# Designing a minibinder against an Actinomycetota nucleotidyltransferase

A tyrosine follows two glycines in a loop of the target, a nucleotidyltransferase family protein from Actinomycetota. Nearby strands and a helix complete the site, which faces an 89-residue helical minibinder. All structures and effects here are computed predictions, and none has been tested experimentally.

Target sequence: MRFLTDDFVEFIECCAARDVRFLIVGGYALAAHGYPRATKDLDVWLMIDPENAERVVRALDDFGMGSLGLTAEDFLDPDIVVQLGYPPTRIDLLTSISGVRFDECWSNRVLVDVGEMSVGFISAEDLISNKRAAGGRGTPSSTRVRSAKRPDG

Starting binder: MSAEDVSEEVERLIREFAEASEEAESEDDAADKLLERTSISEDDLAEAAEYFASDPSSDPDLRFAFVSLLNFYFANEEKFEERAEELEQ

Each candidate mutates the current lead, initially the starting binder, and is compared with it.

## The rim and the flanks of helix 4

With A18W, the modelled interaction gets weaker. Ala18, in binder helix 1, packs against the target's Tyr35, whereas the tryptophan variant has no reliable placement. The large indole may not fit where a methyl group does.

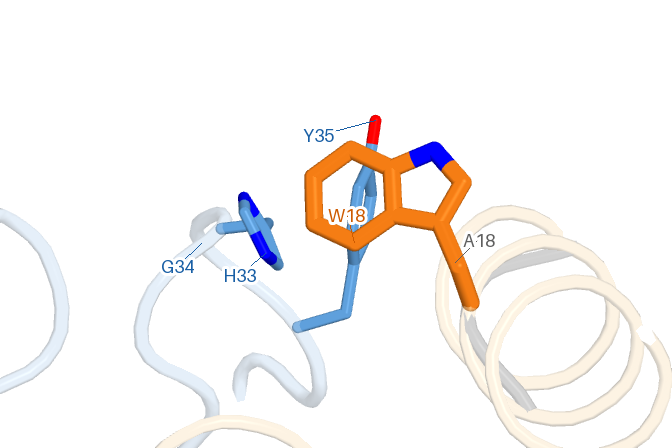
A18W overlaid on the earlier pose near His33 and Tyr35, with the old side chain gray, the new one orange and target residues blue. The close-ups each come from a single predicted structure, whose polar contacts are dashed; the text counts only contacts that most of the models share.

E27L is predicted to diminish binding. Glu27, in binder helix 2, forms a salt bridge with the target's Lys40. Leucine cannot pair with that charge, which may be why the predicted complex becomes uncertain.

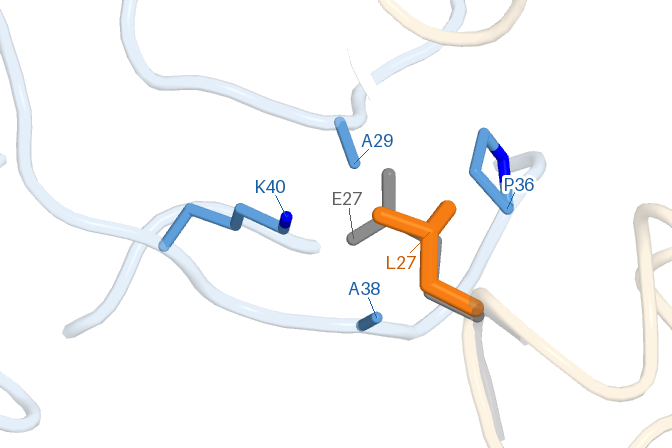
E27L overlaid near target Pro36, Ala38 and Lys40.

The L70F candidate is inferior by the score. Leu70, in binder helix 4, rests on the target's Ala124 and Ile128. Phenylalanine yields no dependable pose, suggesting that a rigid ring fits this surface poorly.

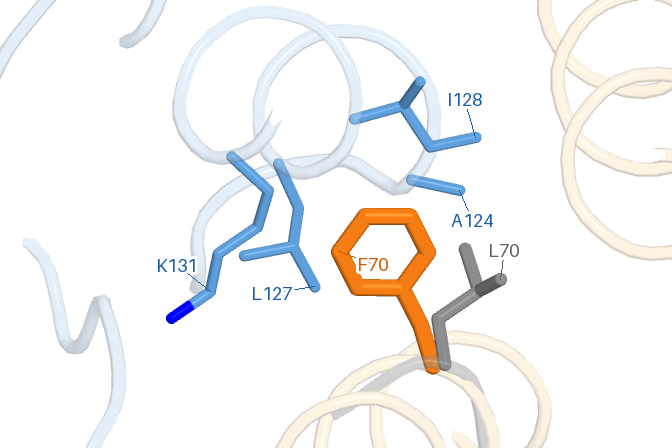
L70F overlaid near target Ala124, Leu127 and Ile128.

A65K+N71D weakens the modelled interaction. In binder helix 4, Ala65 grazes the target's Ala32 and Asn71 packs on its Tyr28. With two new charges the docking is uncertain, and neither mutation can be singled out.

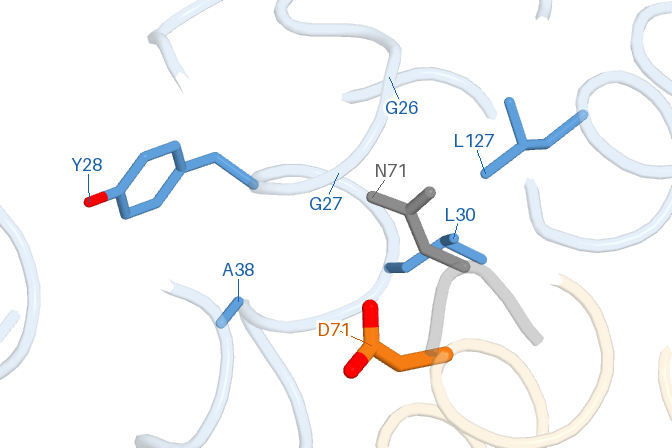
N71D beside target Gly27, Tyr28 and Leu30.

S21V+D61L is also inferior by the score, so the starting binder remains the current lead. Neither Ser21 in binder helix 1 nor Asp61 in helix 4 touches the target consistently. The variant cannot be placed reliably, and the contacts do not reveal why.

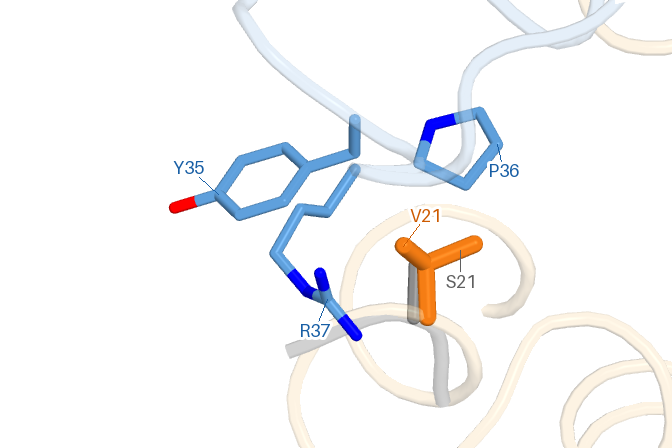
S21V overlaid near target Tyr35, Pro36 and Arg37.

## The hydrophobic face and its surroundings

A46V+F64V is predicted to boost binding greatly and becomes the current lead. In binder helix 3, Val46 keeps alanine's contact with the target's Ile128. In helix 4, Val64 still packs on target Val112 and Phe121 but exchanges Ala31 for Phe3.

Elsewhere, binder Glu22 gains a hydrogen bond to target His33, while binder Asp43 loses its salt bridge to Arg132 and Asn71 leaves Tyr28. Enlarging one nonpolar side chain while shrinking another may seat the helices better, though their contributions cannot be separated.

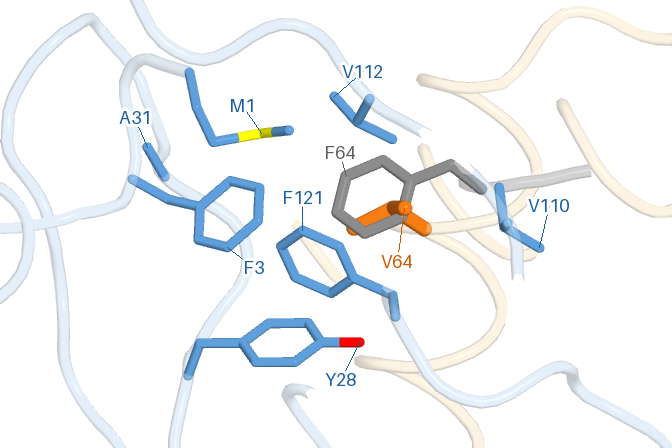
F64V among target Phe3, Ala31, Val112 and Phe121.

The modelled interaction gets much weaker with F66L+F74Y. In binder helix 4, Phe66 packs on the target's Ala124, and Phe74 on its Ile128 and Lys131. No convincing pose remains, so the lost ring, the added hydroxyl or both may disturb this packing.

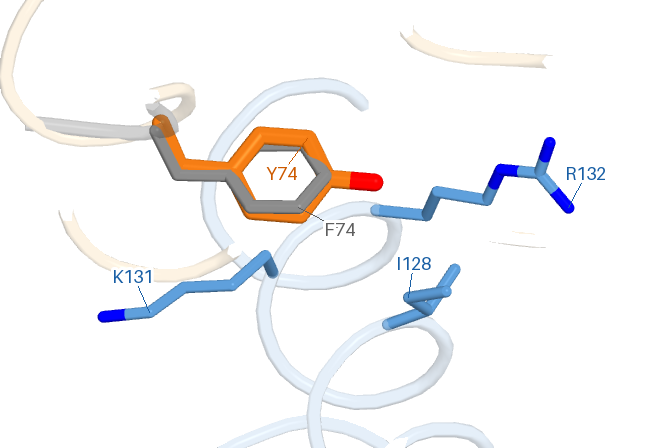
F74Y overlaid near target Ile128, Lys131 and Arg132.

S26L+F66Y is far inferior by the score. Ser26 lies in a binder loop without steady target contact, while Tyr66 adds a hydroxyl to the ring that meets target Ala124. The complex is again uncertain. Position 66 may prefer phenylalanine, but both of its replacements come with a second mutation.

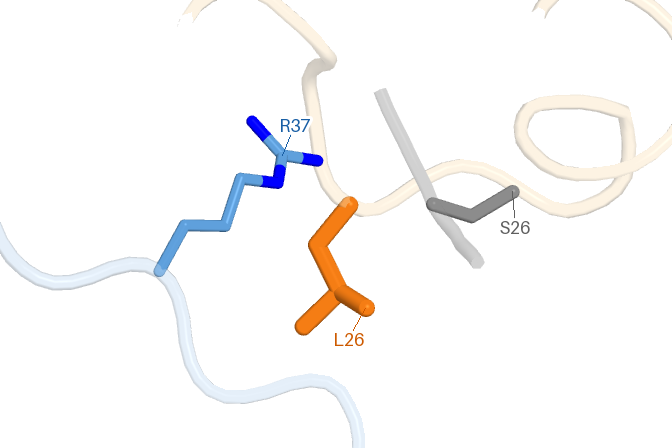
S26L overlaid near target Arg37.

For E22L+E27F, predicted binding diminishes sharply. Glu22, in binder helix 1, packs on the target's Ala32 and His33 and hydrogen-bonds to the latter, while Glu27 now only brushes Thr39 and Lys40. The variant has no reliable pose, perhaps because nonpolar side chains suit this polar rim poorly.

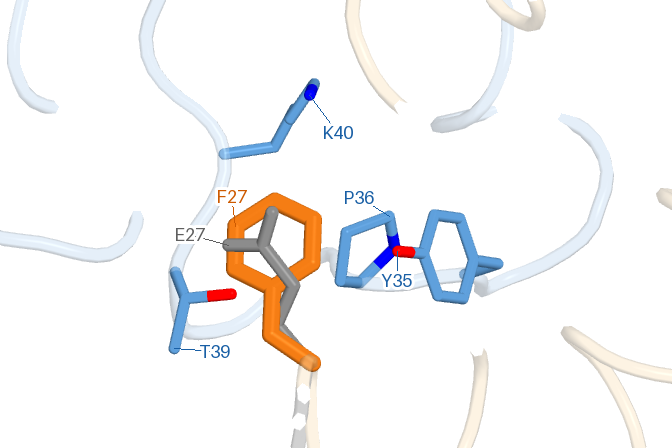
E27F near target Tyr35, Thr39 and Lys40.

V67L+L70I makes the modelled interaction much stronger, and both helix 4 mutations join the current lead. Binder Val67 packs only on target Ala124, whereas the longer Leu67 also reaches Phe121 and Leu127. Ile70 keeps leucine's contacts with target Ala124, Leu127 and Ile128.

The pose shifts, giving binder Asn71 a hydrogen bond to target Lys131 and parting binder Glu22 from His33. Broader nonpolar packing is a plausible cause of the gain, although neither mutation is tested alone.

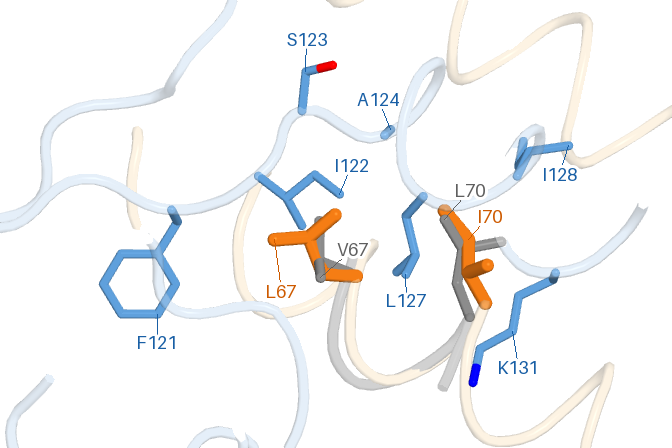
V67L+L70I against target Phe121, Ala124, Leu127 and Ile128.

## Polar groups around the target helix

E22R+A53L is predicted to diminish binding substantially. Binder Glu22 now just skims target His33, Gly34 and Pro36, and Ala53 in helix 3 lightly touches target Glu125. The variant's placement is uncertain. Charge reversal or crowding could be responsible, but such faint contacts settle little.

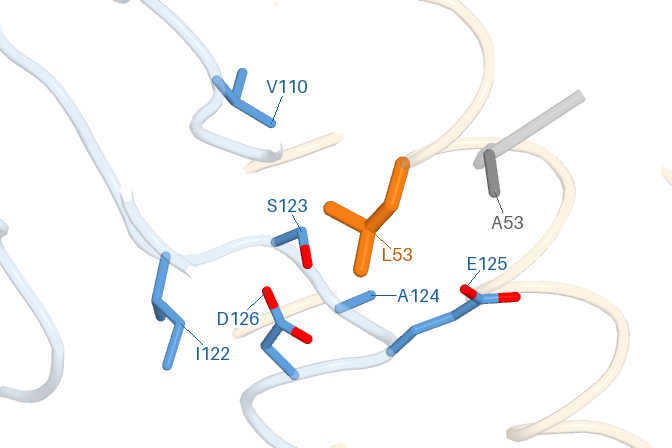
A53L overlaid near target Ala124, Glu125 and Asp126.

On its own, N71D leaves the modelled interaction much weaker. Binder Asn71 hydrogen-bonds to the target's Lys131, while aspartate forms salt bridges with both Lys40 and Lys131 in a shifted pose. These pairings look attractive and do not explain the loss. One possibility is that the site needs an amide, which can donate hydrogen bonds and costs less to bury than a charge.

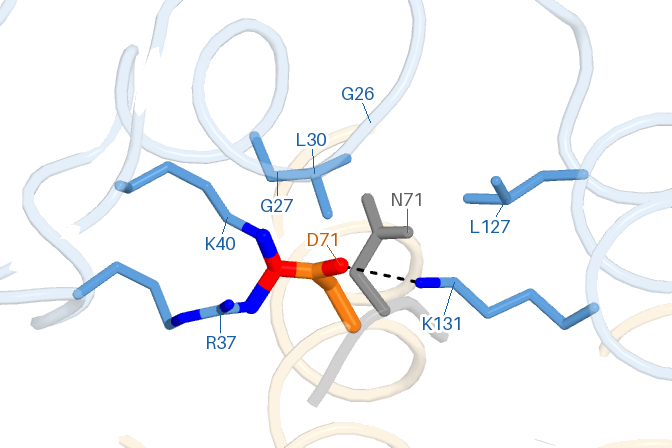
N71D near target Gly27, Lys40 and Lys131.

R63Q is superior by the score and enters the current lead. Arg63, in binder helix 4, packs on the target's Val110. Gln63 keeps that contact, adds packing on Ala124 and hydrogen-bonds to its backbone. The pose shifts, and binder Phe66 leaves Ala124. The shorter, neutral side chain seems well suited to the exposed backbone at the start of the target helix.

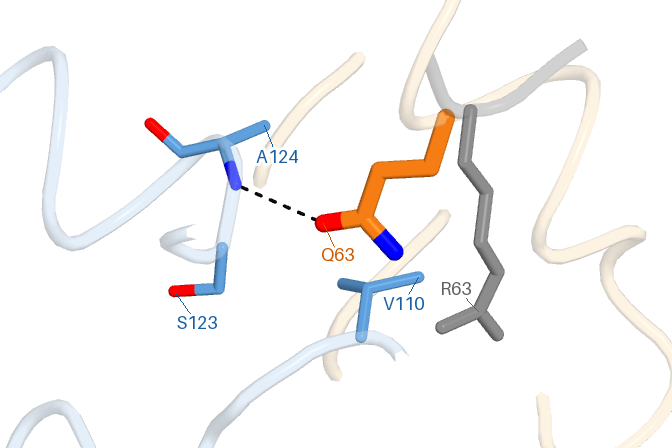
R63Q beside target Val110, Ser123 and Ala124.

## The tyrosine loop and the helix 3 flank

With E25N+F72E, the modelled interaction becomes far weaker. Glu25, in a binder loop, only grazes the target's Arg37, but Phe72 in helix 4 packs on its Tyr28. The variant lacks a dependable pose, plausibly because a carboxylate replaces that aromatic contact.

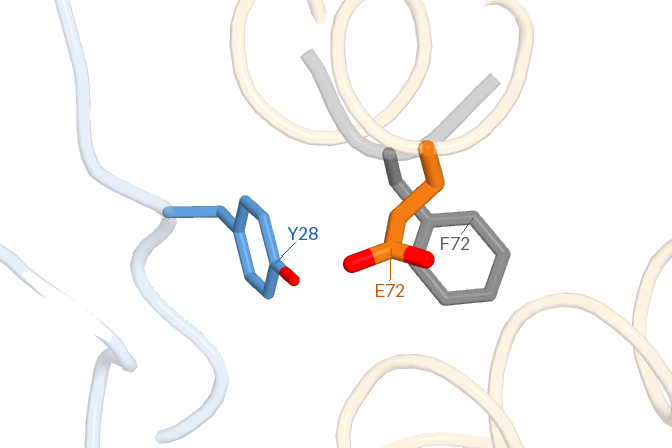
F72E overlaid near target Tyr28.

F72N alone is far inferior by the score. The binder again loses the ring that meets target Tyr28 and cannot be docked reliably. Since a neutral replacement is enough to do this, the ring's absence probably also contributes to the preceding result.

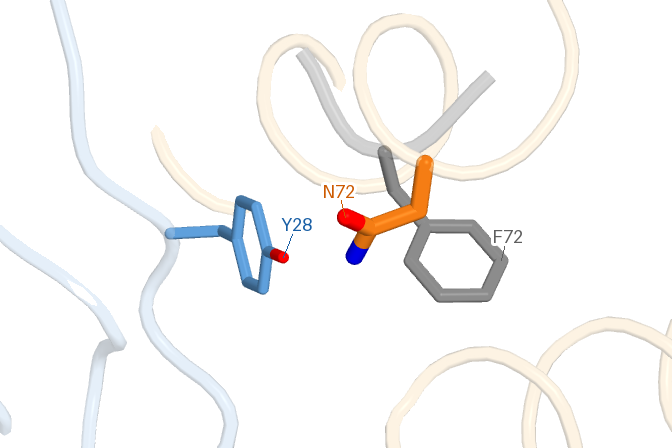
F72N overlaid near target Tyr28.

L45V+A49M is predicted to diminish binding greatly. In binder helix 3, Leu45 scarcely contacts the target's Ile128, while Ala49 sits against its Ala124 and Glu125. The resulting pose is uncertain. Methionine may crowd the target helix, or valine may disturb the binder's own packing.

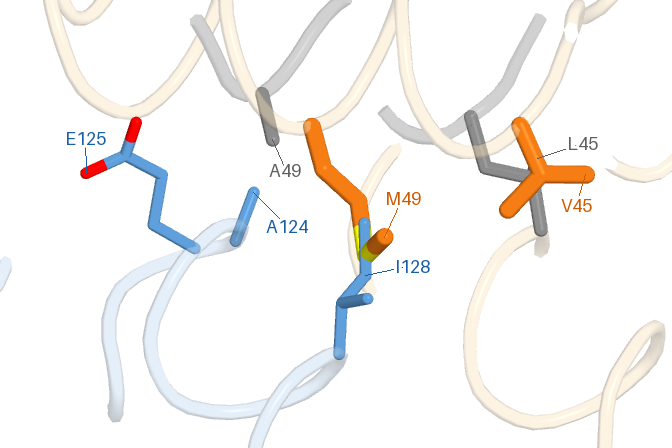
L45V+A49M overlaid near target Ala124, Glu125 and Ile128.

## What the site asks of a binder

The best design carries A46V+R63Q+F64V+V67L+L70I. It is far superior to the start by the score, and its interface is predicted with confidence.

Final binder: MSAEDVSEEVERLIREFAEASEEAESEDDAADKLLERTSISEDDLVEAAEYFASDPSSDPDLQVAFLSLINFYFANEEKFEERAEELEQ

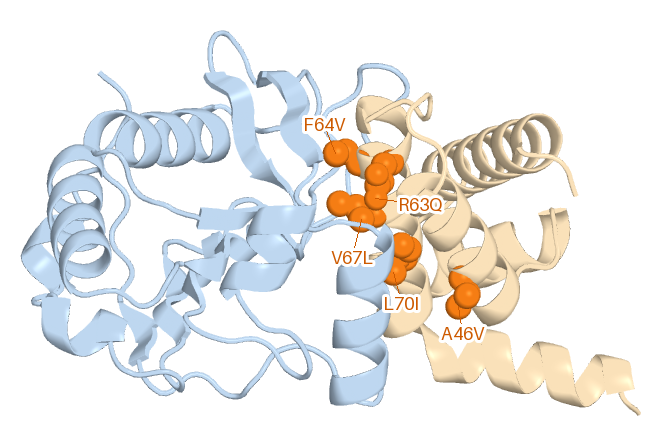
The final complex, with the target pale blue, the binder pale orange and side chains that differ from the start as orange spheres.

The predictions favor an aliphatic core centred on binder helix 4. Val64 meets the target's Val110, Val112 and Phe121, Leu67 spans its Phe121, Ile122, Ala124 and Leu127, and Ile70 and Val46 cover its Ile128. These residues arrive in pairs, so the evidence supports them as combinations.

Around that core, the models favor neutral amides: binder Gln63 bonds to the backbone of target Ala124, and Asn71 to Lys131 and the Gly27 backbone. An aromatic ring at binder position 72 suits target Tyr28. The binder also retains Phe74 against Lys131, a small Ala49 against the target helix, Glu42 paired with Arg132, and Glu27, now hydrogen-bonded to Tyr28.

The predictions argue against large rings at binder positions 18 and 70, nonpolar replacements at 27, polar ones at 72, and aspartate at 71, even where it offers extra salt bridges.